# Interface swaps in a minibinder against the AFT9-1 carrier domain

The target is the carrier domain of the highly reducing polyketide synthase AFT9-1 from Alternaria alternata.

Target sequence: TRDFEKISQLMALWIGEKVANLVAADASEVDLGSSIADFYVDSLIIIELRNWINRELQASIFIPETMESQNLLSLGAKVASRS

Starting minibinder sequence: SSARVKARAERLLERLRRLQARMERSGQRDARLLRNLRQALHDVEWLASYNPEEFARKFPKLRRPEAQYEELVTLFEAAFEAIEAAQ

Computed backbone of the complex, before any changes:
């Protein structure tokens, strides 16, 4: 639905802002076409991001889904469907 | 070595599967513990599907992908120990 698409975009933005902040990048310039790997994440950040998504966005997401999603938008849709 | 680190991930996956079977046999019903186990199984199955060199080829924008593979194995080993201790 249009509501689901809007929620997916919000989740993608929030995830992108979180990972940018974790890596000390400029969160205002997040590109929803980027993947998580594009942010040069280290191992602790990968785990922290997955845990943050589970806790703060209340979605049961696994590390493969965070790392294998083509981009933030597709990850956001997955998170929205599980929230 | 790369083979040794992948073997650690594969052994960890086996230990998680045995822990899952033990918890099923004992009738474990703690929802948080079961969720943590399911999460670890999914994460470790994924990591063990690669060796460090394959991981590096899949994620070329990671800064130290072979080292990060081993770091993830270590962190997942710690997660297993926490789950095992809590049951």
């Amino acid at each position: 639905t249009r509501d689901f698409e809007k929620i997916s975009q919000l989740m993608a933005l929030w995830i992108g802002e979180k990972v940018a902040n974790l890596v000390a990048a400029d969160a205002s310039e997040v590109d929803l076409g980027s993947s998580i790997a594009d942010f040069y994440v280290d191992s602790l950040i990968i785990i922290e991001l997955r845990n943050w998504i589970n806790r703060e966005l209340q979605a049961s997401i696994f590390i493969p889904e965070t790392m294998e999603s083509q981009n933030l938008l597709s990850l956001g849709a997955k998170v929205a469907s599980r929230s | 070595s790369s083979a040794r680190v992948k073997a650690r991930a594969e052994r960890l996956l086996e230990r998680l599967r045995r822990l899952q079977a033990r918890m099923e046999r004992s009738g474990q019903r703690d929802a948080r513990l079961l969720r943590n186990l399911r999460q670890a199984l999914h994460d470790v199955e994924w990591l063990a599907s690669y060796n460090p060199e394959e991981f590096a080829r899949k994620f070329p924008k990671l800064r130290r992908p072979e080292a990060q593979y081993e770091e993830l194995v270590t962190l997942f080993e710690a997660a297993f120990e926490a789950i095992e201790a809590a049951q």

All structures and binding changes described here are computational predictions, not experimental observations.

## Helix 4 and the hydrophobic contacts

In trial 1, the F76I+A78R variant, predicted recognition of the target is poorer than in the starting design, which remains the reference for comparison. On binder helix 4, F76 rests against target I63, whereas the smaller isoleucine makes no steady contact. Position 78 has no target partner before or after, and the effects of the two swaps cannot be separated.

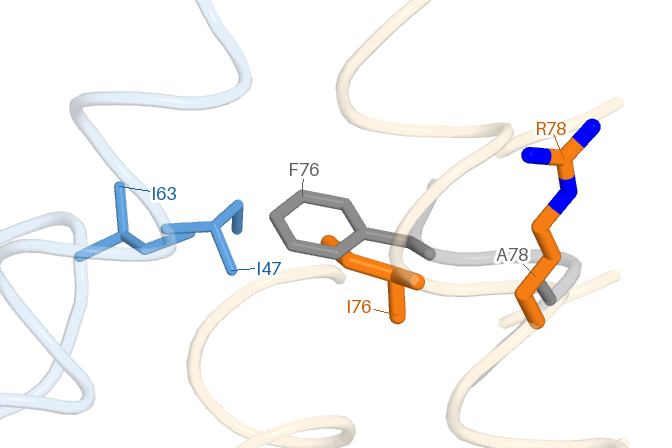
F76I+A78R near target I47 and I63, with old side chains in gray, new ones in orange and target residues in blue. Here and below, any dashes link polar atoms that lie close in one sampled model; the text follows the consensus of the predictions, so the two can differ.

The takeaway for trial 2, E71V+L72D, is that predicted binding deteriorates sharply. In the reference, binder E71 hydrogen-bonds to target S43, and L72 lies against target S43 and I47. The variant cannot be placed reliably, plausibly because valine cannot form that bond and aspartate brings charge to a nonpolar contact.

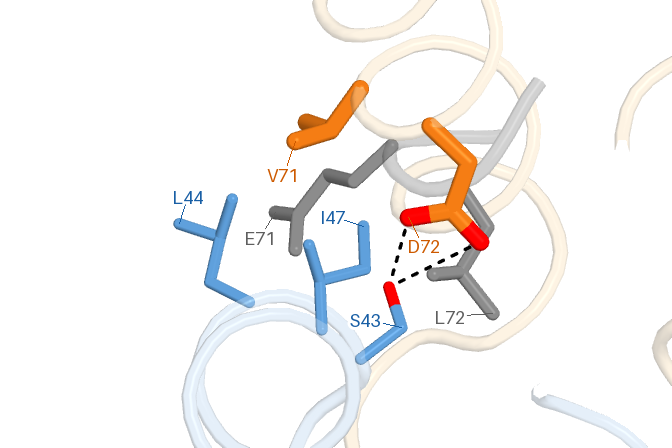
E71V+L72D beside target S43, L44 and I47.

In trial 3, there is reason to expect that W46F+L72M makes binding much weaker. Binder W46 covers target I63, P64, M67 and E68 and hydrogen-bonds to E68. Phenylalanine is smaller and lacks the indole NH, while methionine is more flexible than L72. Either difference could explain why no dependable complex emerges.

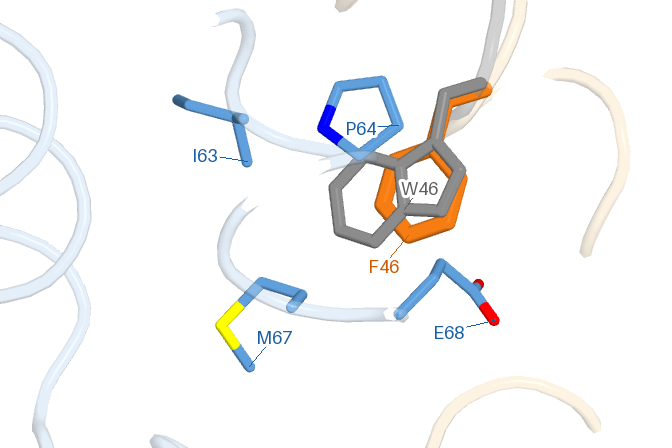
W46F laid onto the reference pose, with target I63, P64, M67 and E68.

F59Y+F76A, trial 4, greatly weakens predicted binding. Binder Y59 keeps the contacts with target M67 and E68 and adds a hydrogen bond to E68, while binder K61 reaches target A37. However, A76 leaves target I63, and binder D43, W46 and Y50 lose hydrogen bonds to target I63 or E68. The new hydroxyl may compete with existing partners of E68.

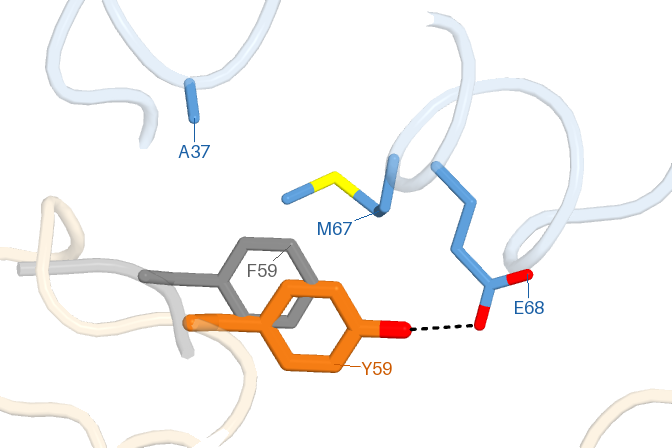
F59Y beside target A37, M67 and E68.

In trial 5, the R32E+F76I variant, predicted recognition improves, and this design becomes the reference. I76 again gives up target I63, and position 32 on binder helix 2 makes no steady contact in either form, so the contacts do not explain the gain. Comparison with trial 1 suggests that the swap accompanying F76I decides the outcome.

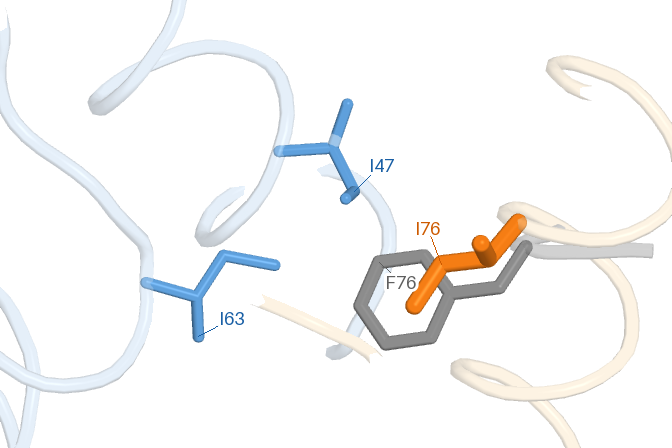
F76I near target I47 and I63.

## Helix 2 and the surrounding contacts

The takeaway for trial 6, H42R+K61M, is that predicted binding deteriorates. Binder R42 keeps target F62 and gains a salt bridge to E65, but loses the histidine's contact with P64. Binder M61 touches target A37, giving up the lysine's salt bridge to D38. The new ion pair apparently fails to offset these losses.

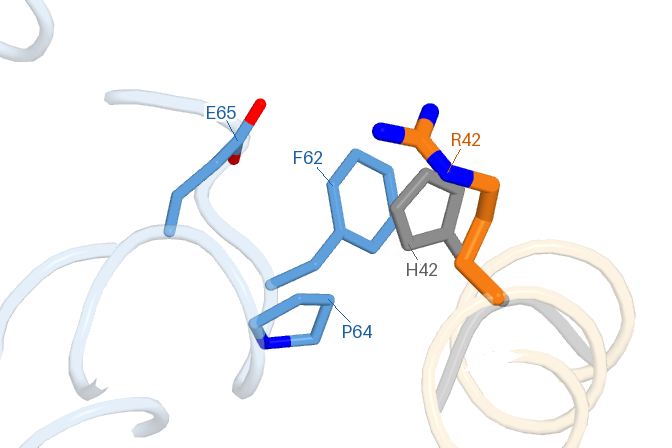
H42R beside target F62, P64 and E65.

In trial 7, E71K+L72V is expected to make binding far weaker. No trustworthy bound arrangement is found. Lysine reverses the charge of a hydrogen-bond partner of target S43, and valine, shorter and less suited to helices than leucine, may fall short of target I47.

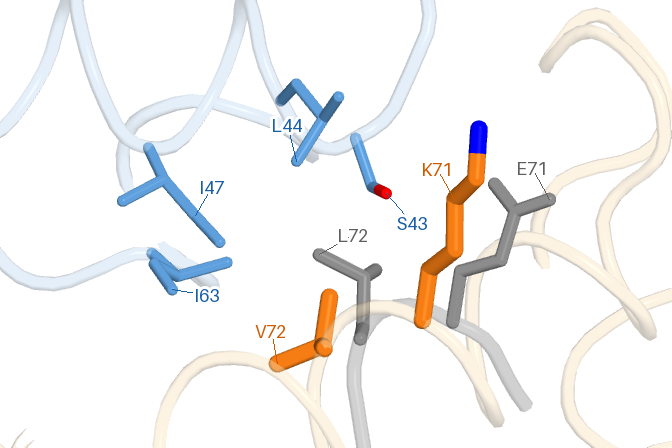
E71K+L72V with target S43, L44, I47 and I63.

W46Y+K58D, trial 8, severely weakens modelled binding. The binder shifts, with Y46 meeting target F62 instead of the tryptophan's broad patch. Binder K58 only grazes target E68, and aspartate, which shares that residue's charge, makes no lasting contact. Despite new packing against target P64 and I63, binder D43 and Y50 lose their hydrogen bonds.

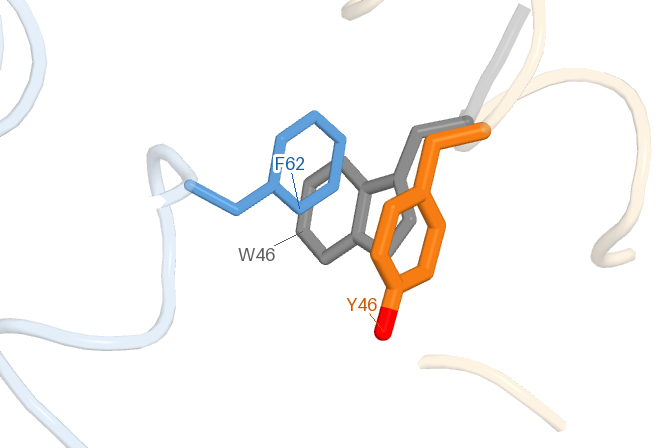
W46Y near target F62, with the old binder laid onto the new pose.

In trial 9, the D43N+F59I variant, predicted recognition is much poorer, and the binder's placement is uncertain. Binder D43 forms a salt bridge with target R50 and a hydrogen bond to the I63 backbone. Neutral asparagine cannot keep the ion pair, and isoleucine may cover target M67 and E68 less well than the F59 ring.

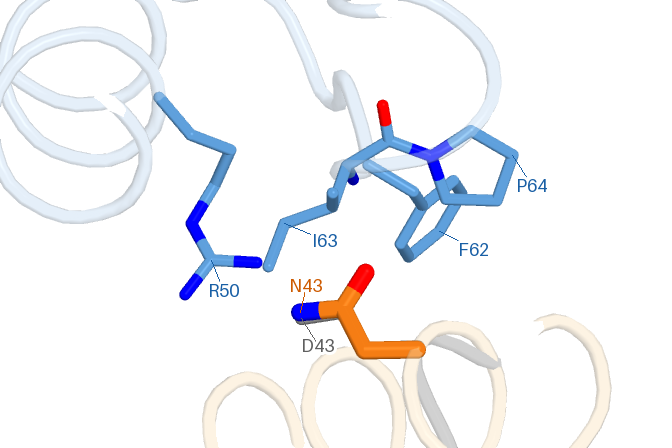
D43N laid onto the reference pose, with target R50, F62, I63 and P64.

For trial 10, Q39F+W46L, the takeaway is a steep fall in predicted binding, with no reliable complex. In the reference, binder Q39 lies against target R50 and F62 and hydrogen-bonds to N54. Neither new side chain can form hydrogen bonds, and leucine offers much less surface than tryptophan.

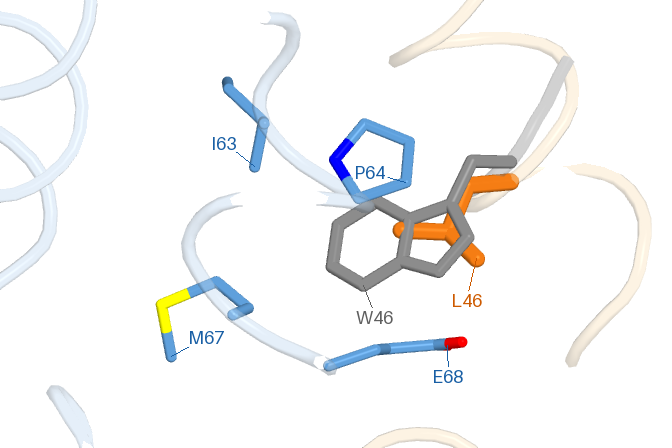
W46L laid onto the reference pose, with target I63, P64, M67 and E68.

In trial 11, there is reason to expect that Q39R+L72S makes binding much weaker. The binding mode is unresolved, so any explanation rests on the reference. Arginine would bring positive charge near target R50, and serine would remove most of the nonpolar surface facing target I47.

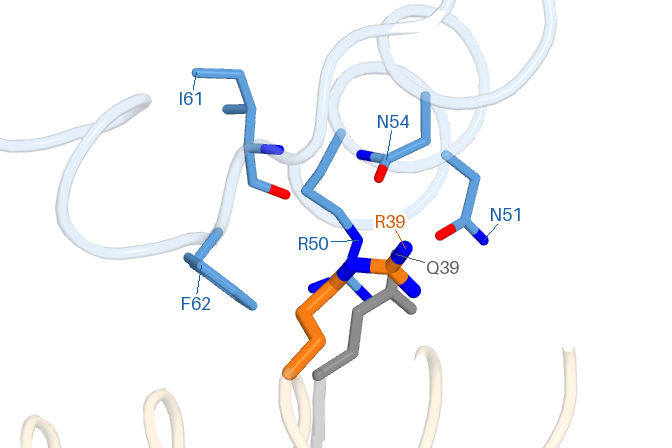
Q39R laid onto the reference pose, near target R50, N54 and F62.

Q39Y+W46I, trial 12, greatly weakens predicted binding and yields no credible placement. Tyrosine may be too bulky to reproduce the glutamine's bond to target N54. Isoleucine supplies neither a flat ring for target P64 and M67 nor a hydrogen-bond donor for E68.

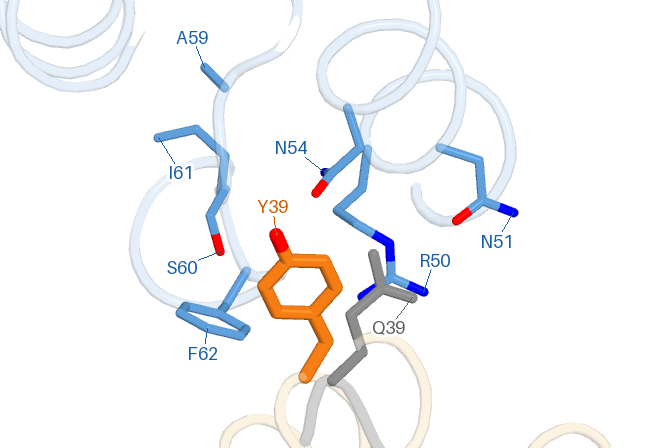
Q39Y laid onto the reference pose, near target R50, N54 and F62.

In trial 13, the Q39E+K61W variant, computed recognition is far poorer. Binder E39 retains the glutamine's contacts and adds a salt bridge to target R55, although binder R35 now sits near that like charge. Binder W61 abandons target D38 for A37, M67, E68 and Q70, while binder W46 and Y50 lose their hydrogen bonds to E68. The added tryptophan may displace them.

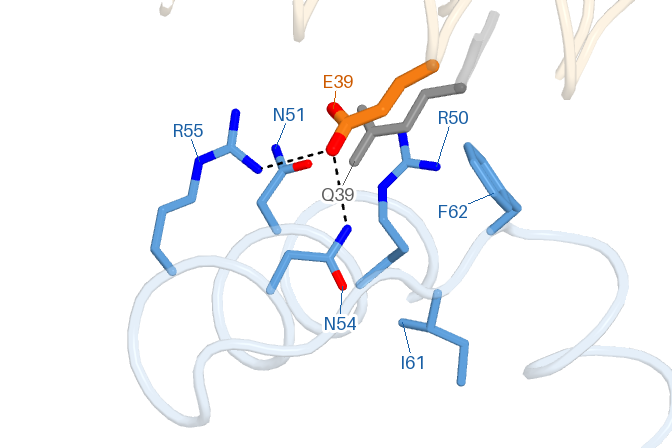
Q39E beside target R50, N54, R55 and F62.

The takeaway for trial 14, H42M+L72V, is that predicted binding deteriorates sharply. Methionine replaces a ring lying against target F62 and P64, and no well-defined complex results. Both variants containing L72V fare this way, which suggests, without isolating the swap, that valine suits the surface at target I47 poorly.

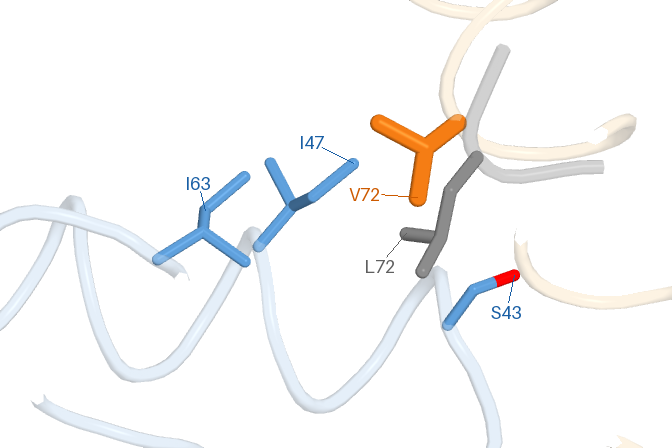
L72V with target S43, I47 and I63.

In trial 15, Q39E+W46I is expected to make binding far weaker, and the binder cannot be positioned with confidence. Because E39 preserves its local contacts in trial 13, loss of the binder's tryptophan is the likelier cause, though a cost from the glutamate is not excluded.

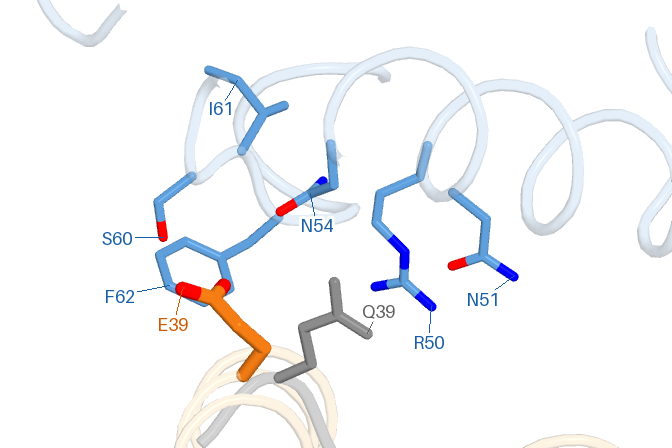
Q39E laid onto the reference pose, near target R50, N54 and F62.

## The loop before helix 4 and the helical faces

R63L+L75F, trial 16, has essentially no effect on predicted binding and is not retained. Binder L63 settles against target Y40, which the arginine only brushes, and F75 contacts target I47 instead of S43 and L44. Binder Q68 gains packing but loses a backbone hydrogen bond to target S43. These exchanges may roughly cancel.

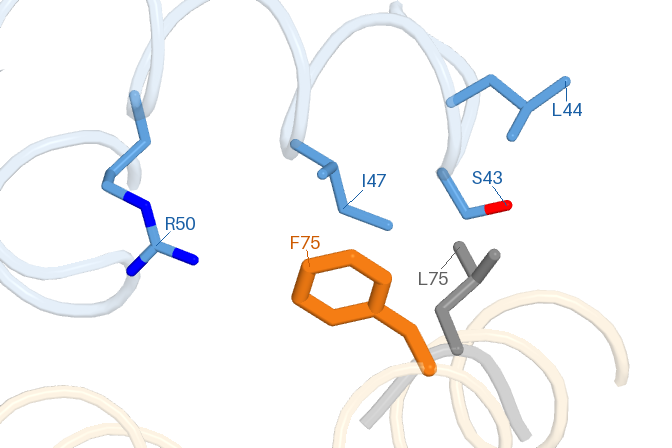
L75F beside target S43, L44, I47 and R50.

In trial 17, the N36R+R64G variant, predicted recognition is greatly improved, and this design becomes the reference. Neither position contacts the target steadily, before or after. Elsewhere, binder R63 gains a backbone-to-backbone hydrogen bond with target V41, K58 a salt bridge with target E68, and F59 a contact with target A37. Binder Q68 and E71 lose hydrogen bonds to target V41 and S43, respectively. Glycine may let the loop adopt a better-fitting shape, but its contribution cannot be separated from that of R36 on helix 2.

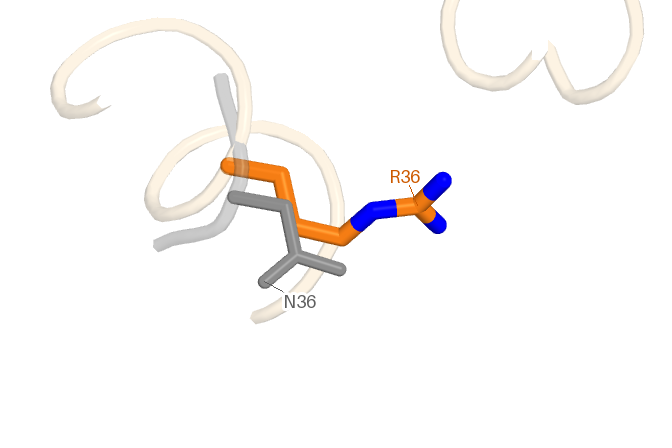
N36R, with no target residue close enough to be drawn.

For trial 18, D43W+Q68T, the takeaway is a large loss of predicted binding, with no convincing complex. Tryptophan removes the charge that pairs with target R50 and probably crowds that site. Threonine may be too short to reproduce the hydrogen bonds between binder Q68 and target S43.

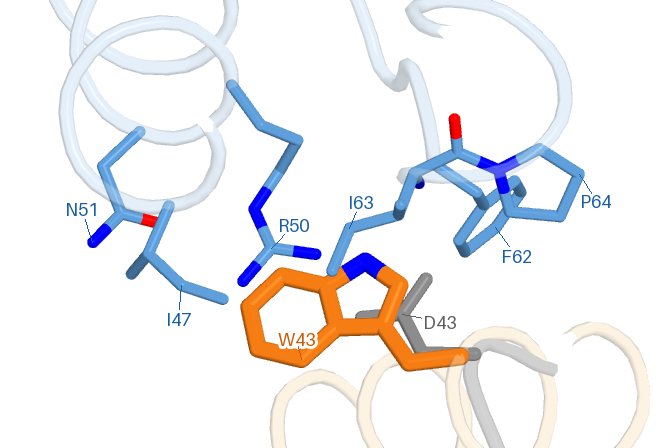
D43W laid onto the reference pose, near target I47, R50, F62 and I63.

In trial 19, K58R+L72F is expected to make binding neither appreciably stronger nor weaker, so the reference stands. Binder R58 preserves the salt bridge to target E68, and F72 keeps target S43 and I47 while reaching I46 and I63. Binder L62 and L75 also gain contacts, but R63 loses its salt bridge to target D42 and Q68 a backbone hydrogen bond to target S43, perhaps offsetting the extra packing.

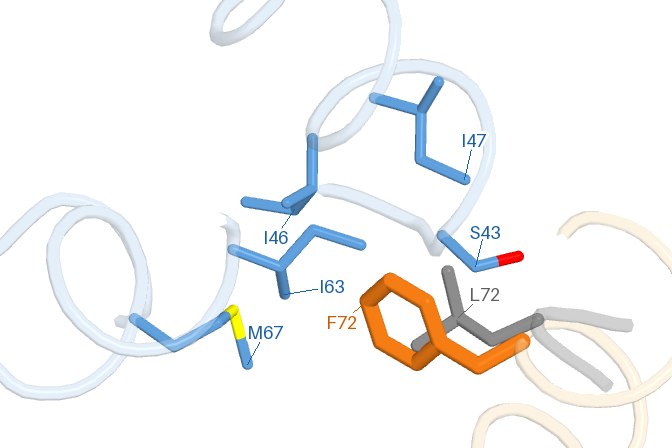
L72F among target S43, I46, I47, I63 and M67.

## The interface as a whole

The best design is that of trial 17. It carries R32E+N36R+R64G+F76I and is predicted to bind far better than the starting design.

Final sequence: SSARVKARAERLLERLRRLQARMERSGQRDAELLRRLRQALHDVEWLASYNPEEFARKFPKLRGPEAQYEELVTLIEAAFEAIEAAQ

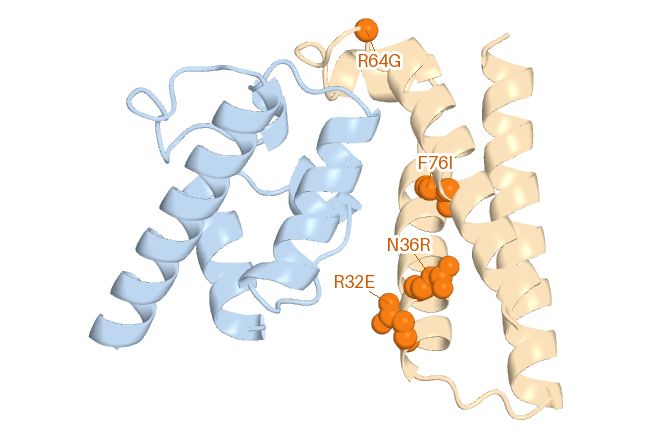
The final complex, with the target in pale blue, the binder in pale orange and side chains that differ from the start as orange spheres.

The predictions favor a binder whose helix 2 presents tryptophan at 46 to target I63, P64, M67 and E68, and aspartate at 43 to target R50. Beside them, binder Q39 and H42 supply polar side chains that also lie against target F62. Binder F59 and L62 give nonpolar cover to target M67. Target E68 is best served by hydrogen bonds from binder W46 and Y50 and a positive residue at 58, and target D38 by lysine at binder position 61.

In the favored loop, binder R63 meets the target V41 backbone and the D42 charge, possibly helped by glycine at 64. On helix 4, the predictions favor glutamine at 68 for target S43 and sizeable hydrophobic residues at 72 and 75 for target L44 and I47, with phenylalanine apparently tolerated in place of leucine.

Because every trial pairs two swaps, these preferences remain inferences. The predictions argue against replacing binder W46 or D43, placing small or polar residues at 72, and adding contacts that cost the hydrogen bonds to target E68. Both predicted gains leave the central side chains intact and introduce only residues that make no steady contact with the target.